Engineer: How does a small helical binder grip a surface where aromatic rings lie among charges of both signs? It has to cover the rings while finding partners for the polar groups it screens from water. The target is an ASCH domain-containing protein, and the design is an 83-residue minibinder.

Target sequence: MSRTKVLWVREPALQAILSGRKRVEVRVGYPNIRRLQRGDVLLLNERYPYRIRDIRVYPSHEALLAHEDPHTIAPHLRPEEVLPALRALYPPEKEALGVYALEIEPIEPSTNSQTDEATQ

Starting binder: QRLLREFLKILREMMRLFQKFLRLFRTGELSSKARKDFRREFKKLQKRYAQLRKKASGKGRVLVDAITFFMREFEDLLDALDD

In silico complex, binder last:
Amino acid sequence: MSRTKVLWVREPALQAILSGRKRVEVRVGYPNIRRLQRGDVLLLNERYPYRIRDIRVYPSHEALLAHEDPHTIAPHLRPEEVLPALRALYPPEKEALGVYALEIEPIEPSTNSQTDEATQ
Amino acid sequence: QRLLREFLKILREMMRLFQKFLRLFRTGELSSKARKDFRREFKKLQKRYAQLRKKASGKGRVLVDAITFFMREFEDLLDALDD
Repeated sequence: MSRTKVLWVREPALQAILSGRKRVEVRVGYPNIRRLQRGDVLLLNERYPYRIRDIRVYPSHEALLAHEDPHTIAPHLRPEEVLPALRALYPPEKEALGVYALEIEPIEPSTNSQTDEATQ
Repeated sequence: QRLLREFLKILREMMRLFQKFLRLFRTGELSSKARKDFRREFKKLQKRYAQLRKKASGKGRVLVDAITFFMREFEDLLDALDD
């Protein structure tokens, strides 16, 4: 069964996610992050459901940025600001927990649904 | 103006919750049960804020950004202490 976890992001990051520009959220491997699996739902700021499409784990922020596009992580920052921003959130000693790239996608409400039109 | 008062109520309740958390942390009384209780109280506050946030279409952006920042930081702190 997929699970739902609430995650809070700062307002600039939230707007970048909602616009489709930011597709990867970076965290470290605290227990509640380590339990996440592909297909789980992140309820962003108690409002916006996003599905985890993939989870990639790196030994450092540098390793993460060598393999991930910084524009998909923090499109609201200048490129040279991304590494310092990640380190400000999670200092290097926290990298030992694993640096998690949570790739997310919107949960589409646009199923051709199940409205009462089925009788026609 | 009314919306501002409601956001300030959220902030005051966050500060009270954080002060209680710090007291237990400093005295070594922040047990696993106490952390679960804080998460439950914090969750209620997060839900109240999310509902209030729906009403803030443009005005009060600085205050909204600050409260959301604090919500993120406190949640992350609670997650870190589960280690």

Analyst: All structures and outcomes discussed here are computed predictions, not laboratory measurements. The binder presents its second and third helices to the site. Helix 2 faces the target's Trp8, Glu11, Glu46 and Arg47, while helix 3 runs across target residues Trp8 to Glu11 and on toward Tyr90, Tyr30 and Asn32. Each variant mutates the working design, meaning the best binder so far, and is compared with it.

Engineer: What does Glu75Pro do in helix 3?

Analyst: It is predicted to destabilize the complex severely, so it is dropped. Glu75 only grazes the target's Lys5 to Trp8, yet the proline variant has no reliable placement. Proline lacks the backbone NH that a helix uses for hydrogen bonding, so distortion of helix 3 is a likely cause.

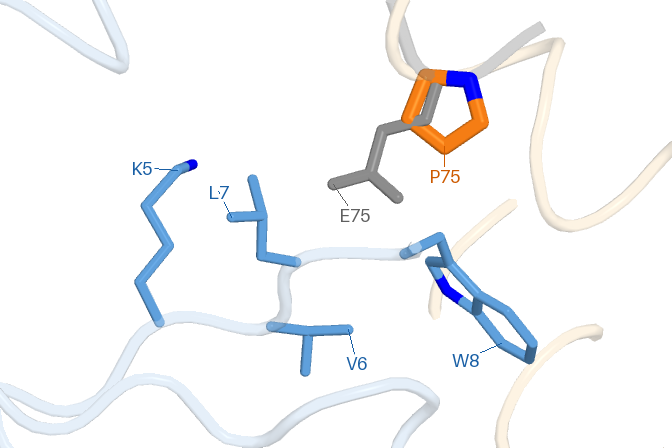
Glu75Pro is shown with the old side chain in gray, the new one in orange, and target Lys5, Val6, Leu7 and Trp8 in blue. These views use one predicted model apiece and draw its polar contacts as dashes; the text follows the consensus of the predictions, so the two can differ.

Engineer: What about Arg39Asp in helix 2 with Arg72Met in helix 3?

Analyst: Predicted binding is greatly reduced, and both arginines stay. Arg39 just brushes target Asn32. Arg72 lies against the target's Trp8 and Val9 and hydrogen-bonds to its Tyr90, despite nearby positive charges on target Arg10 and Arg27. Methionine would remove that repulsion but also the hydrogen-bond donor. The variant's position is uncertain, and neither mutation can be blamed alone.

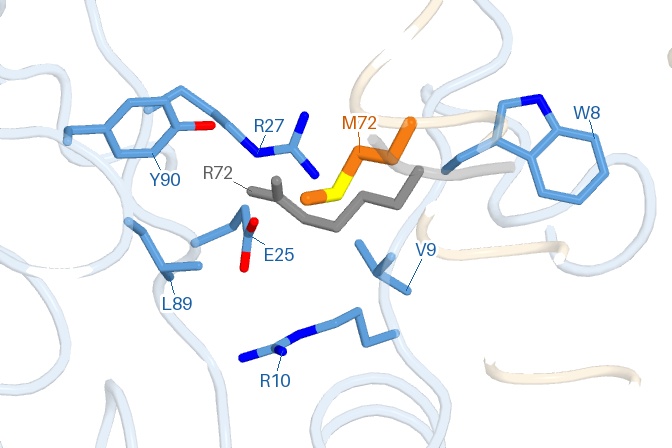
Arg72Met is shown among target Trp8, Val9, Arg10, Arg27 and Tyr90.

Engineer: How do Met71Leu and Asp76Met fare together in helix 3?

Analyst: The pair is predicted to destabilize the complex strongly and is set aside. Met71 rests on target Trp8, and Asp76 touches and hydrogen-bonds to target Tyr90. Branched leucine may fit the ring differently, and methionine cannot reproduce a carboxylate's bonding, but there is no dependable bound structure to separate these ideas.

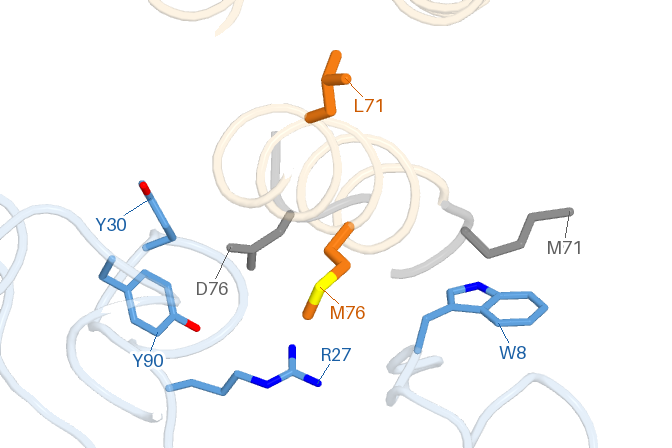
Asp76Met and Met71Leu appear with target Trp8, Arg27, Tyr30 and Tyr90.

Engineer: And Lys43Ala in helix 2?

Analyst: Predicted binding is reduced, so lysine stays. Lys43 forms a salt bridge with target Glu46, which alanine scarcely reaches. Binder Lys47 also loses contact with that glutamate, and binder Thr68 no longer sits snugly on target Arg10 and Glu11. New contacts, from binder Gln46 to target Glu46 and from binder Asp76 to target Arg27, apparently do not compensate.

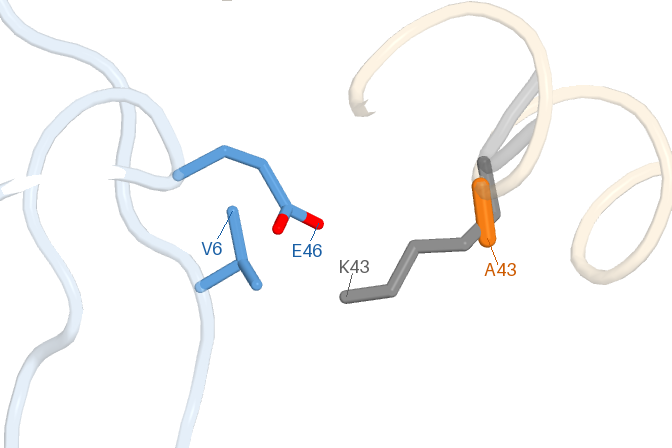
Lys43Ala is drawn beside target Val6 and Glu46.

Engineer: What happens with Asp76Tyr in helix 3?

Analyst: Predicted binding is sharply reduced, and Asp76 is retained. The new ring still touches target Tyr90, but the aspartate's hydrogen bond to it disappears, as does the one from binder Arg72. This suggests that the target's tyrosine needs polar partners as well as contact, which also fits the variant containing Asp76Met.

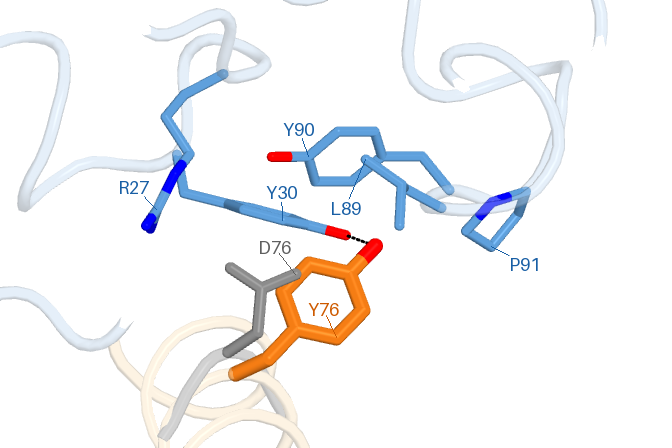
Asp76Tyr is shown with target Arg27, Tyr30, Leu89 and Tyr90.

Engineer: Back in helix 2, what does Lys43His give?

Analyst: Predicted binding is essentially unchanged, and the working design keeps lysine. Histidine replaces the salt bridge to target Glu46 with a hydrogen bond. Among other shifts, binder Asp76 pairs with target Arg27, and the backbone of binder Asp83 bonds to target Arg35. Taken with the alanine result, this suggests that position 43 needs a polar group that reaches the glutamate, though not necessarily a full charge.

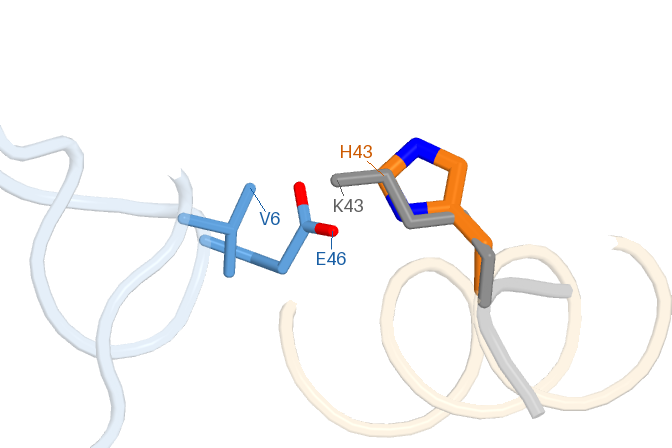
Lys43His is drawn beside target Val6 and Glu46.

Engineer: How about Arg53Lys with Lys54His, further along that helix?

Analyst: Together they are predicted to destabilize the complex, and neither is kept. Lys53 preserves the salt bridge to target Glu11 and avoids arginine's close approach to the positive target Arg47. His54 maintains contact with that same Arg47 and adds a hydrogen bond. These local changes look favorable and do not explain the result. The cost may lie in helix 3, where Val64, Thr68 and Arg72 lose packing against target Glu11, Arg10 and Val9, respectively.

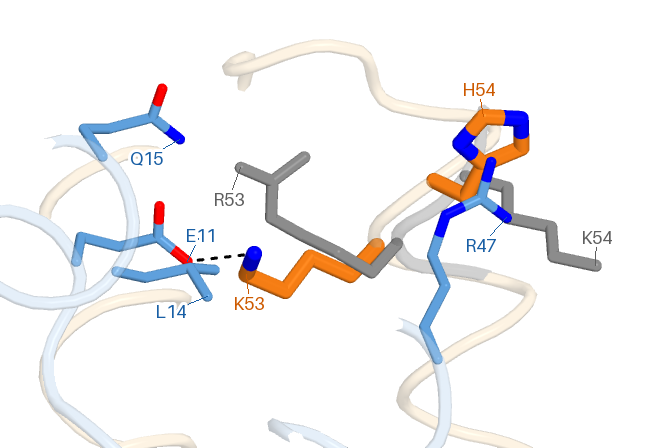
Arg53Lys and Lys54His appear with target Glu11, Leu14, Gln15 and Arg47.

Engineer: What does Val64Ile do in helix 3?

Analyst: Predicted binding is improved, and Ile64 enters the working design. Both side chains lie against target Glu11, and isoleucine's extra carbon may cover the nonpolar stem of that glutamate more fully. A hydrogen bond also appears far away, between binder Asp82 and target Asn32, so the benefit may not be wholly local.

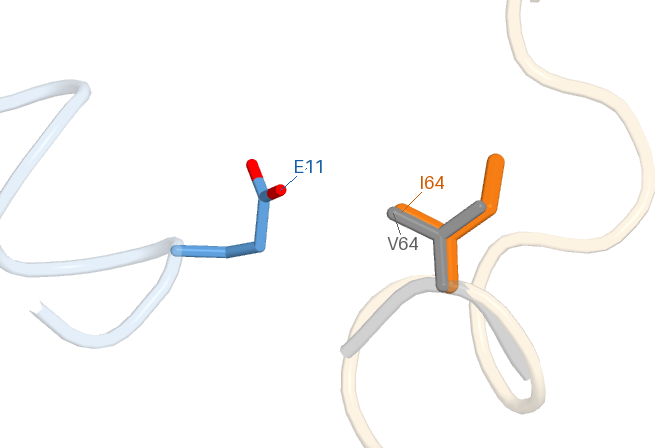
Val64Ile is shown next to target Glu11.

Engineer: And Glu75Asn in the same helix?

Analyst: It leaves predicted binding about level, so Glu75 stays. In the working design, Glu75 leans on target Trp8 and hydrogen-bonds to its backbone. Asparagine still meets the tryptophan but bonds to the backbone of target Val6, while binder Arg72 picks up a bond to the target's Trp8 backbone. The negative charge seems dispensable here, which supports reading the proline result as a backbone problem.

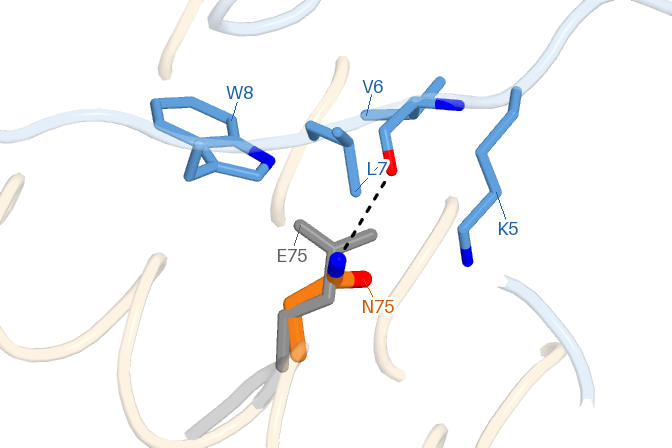
Glu75Asn is drawn with target Lys5, Val6, Leu7 and Trp8.

Engineer: What comes of Tyr49His in helix 2 plus Asp79Leu in helix 3?

Analyst: Predicted binding is heavily reduced, and both are discarded. Tyr49 sits against target Trp8. Asp79 forms a salt bridge with the target's Lys5, touches its Tyr30 and hydrogen-bonds to its Asn32. Leucine can make neither polar interaction, and histidine offers a smaller ring than tyrosine. Either could matter, since the variant yields no trustworthy arrangement to inspect.

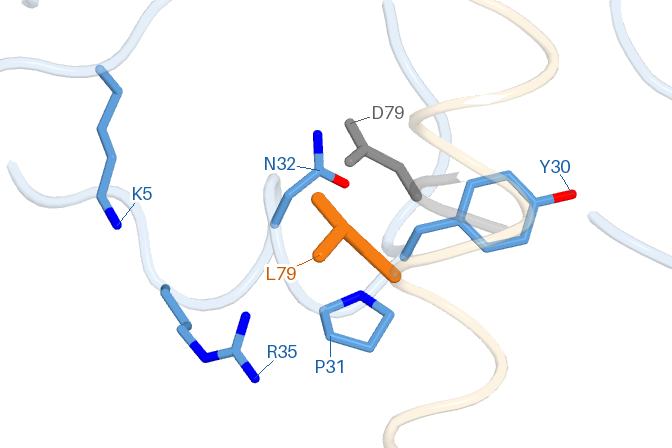
Asp79Leu appears among target Lys5, Tyr30, Asn32 and Arg35.

Engineer: What about Ala80Glu, near the end of helix 3?

Analyst: This mutation is predicted to destabilize the complex greatly, so alanine remains. Its methyl group rests on target Tyr30. A longer, charged side chain may be hard to accommodate beside that ring in this working design, but the variant cannot be placed with enough certainty to tell.

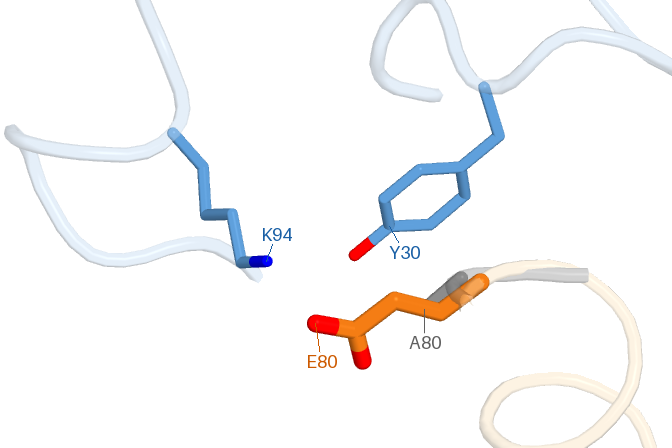
Ala80Glu is overlaid on the earlier design's pose, with target Tyr30 and Lys94.

Engineer: And Ala80Leu at the same position?

Analyst: Again predicted binding is greatly reduced, and Ala80 stays. Leucine might seem a natural partner for target Tyr30, yet alanine's small contact gives way to no well-defined complex. With charged and nonpolar replacements faring alike, size is a plausible difficulty, at least in this sequence background.

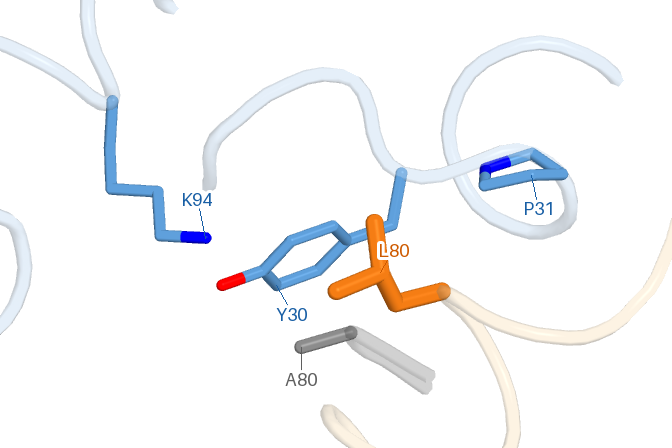
Ala80Leu is shown with target Tyr30, Pro31 and Lys94.

Engineer: How does Phe69Ile in helix 3 fare with Asp82Asn in the tail beyond it?

Analyst: A large destabilization of the complex is predicted, and neither is carried forward. Phe69 lies against target Arg10, while Asp82 hydrogen-bonds to target Asn32 and forms a salt bridge with target Arg35. The mutations remove an aromatic face and a negative charge, both good partners for arginine. The new geometry is unresolved, and so is each mutation's share.

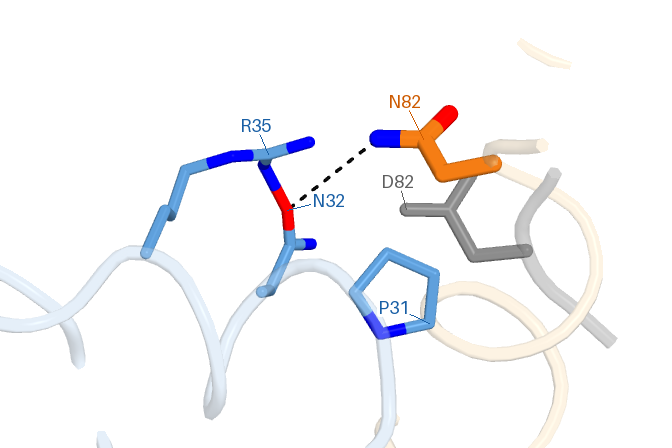
Asp82Asn is drawn with target Pro31, Asn32 and Arg35.

Engineer: What does Gln46Gly do in helix 2?

Analyst: It is predicted to stabilize the complex and joins Ile64 in the working design. Gln46 presses on target Trp8, whereas glycine only skims the target's Trp8 and Glu46. Binder Phe42 now meets the tryptophan, although binder Thr68 leaves it. Binder Arg72 gains a salt bridge to target Glu25, and binder Glu75 contacts target Leu7. Glycine usually costs helix stability, but removing the side chain may let the surrounding residues settle more favorably.

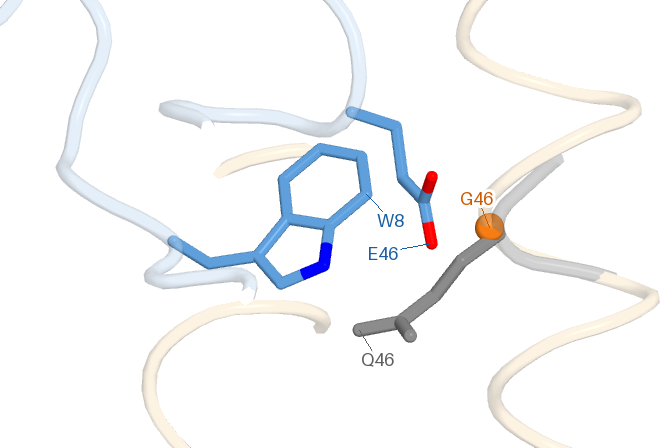
Gln46Gly appears beside target Trp8 and Glu46.

Engineer: What about Phe42His with Lys54Pro, both in helix 2?

Analyst: Predicted binding is improved, and the working design takes both. His42 makes less contact with target Trp8 than phenylalanine does, while Pro54 keeps lysine's contact with target Arg47. A positive charge beside that arginine is gone, and binder Arg53 no longer crowds it. Reduced repulsion is a reasonable inference, but neither mutation can take the credit alone.

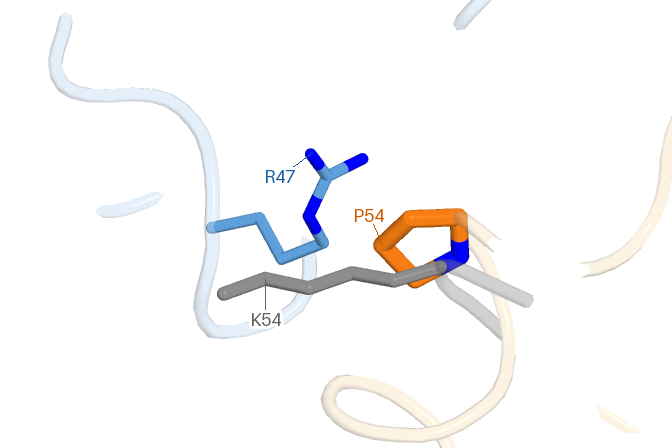
Lys54Pro is shown next to target Arg47.

Engineer: What happens with His42Phe in helix 2 and Ala80Glu in helix 3?

Analyst: Predicted binding is roughly unchanged, so His42 and Ala80 remain. Phe42 restores packing against target Trp8. Glu80 keeps the contact with target Tyr30 and adds a salt bridge to target Lys94, while binder Ala50 loses touch with target Arg47. Position 80 can therefore hold a larger residue in some settings. The contrast with Ala80Glu alone may reflect the intervening mutations, and the two present changes could also offset each other.

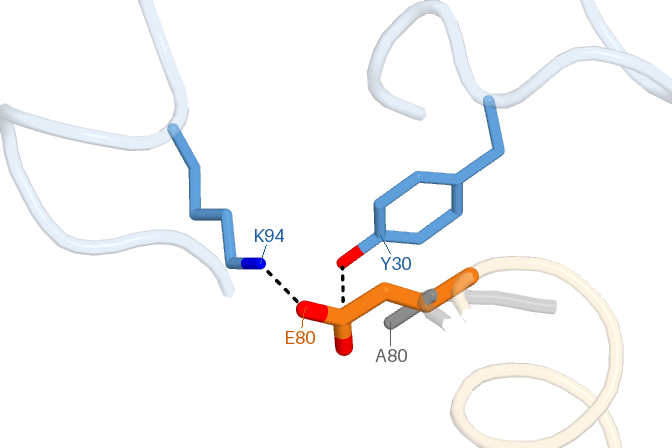
Ala80Glu is drawn with target Tyr30 and Lys94.

Engineer: Which design comes out best overall?

Analyst: The one carrying Phe42His, Gln46Gly, Lys54Pro and Val64Ile. Its predicted binding is greatly improved over the start, and its interface is modelled with confidence.

Final binder: QRLLREFLKILREMMRLFQKFLRLFRTGELSSKARKDFRREHKKLGKRYAQLRPKASGKGRVLIDAITFFMREFEDLLDALDD

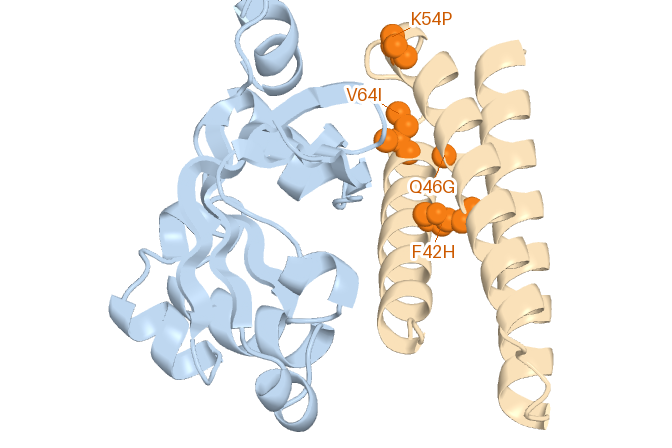
The whole final complex shows the target in pale blue and the binder in pale orange, with side chains that differ from the start as orange spheres.

Engineer: So what does this target want from a binder?

Analyst: The predictions favor nonpolar contact surrounded by matched polar groups. Binder Tyr49, Met71, Arg72 and Glu75 surround target Trp8, and binder Phe69 and Glu73 meet target Arg10. Target Glu11 takes binder Arg53, Thr68 and Ile64, with isoleucine preferred to valine. The binder's Arg72 and Asp76 hydrogen-bond to target Tyr90 and pair with target Glu25 and Arg27, respectively, while binder Asp79 links target Lys5 and Asn32. The case for keeping Asp76 is the most direct, because binder positions 49, 53, 69, 71, 72 and 79 change only in paired mutations.

They also favor a polar side chain at binder position 43 that reaches target Glu46, glycine over glutamine at 46, and histidine at 42 together with proline at 54. Binder position 75 accepts glutamate or asparagine. Alanine is the safest choice at 80, where tolerance of glutamate depends on the rest of the sequence. The predictions argue against proline at 75, leucine at 80, alanine at 43, and trading the polar groups along helix 3 for bulky or nonpolar ones.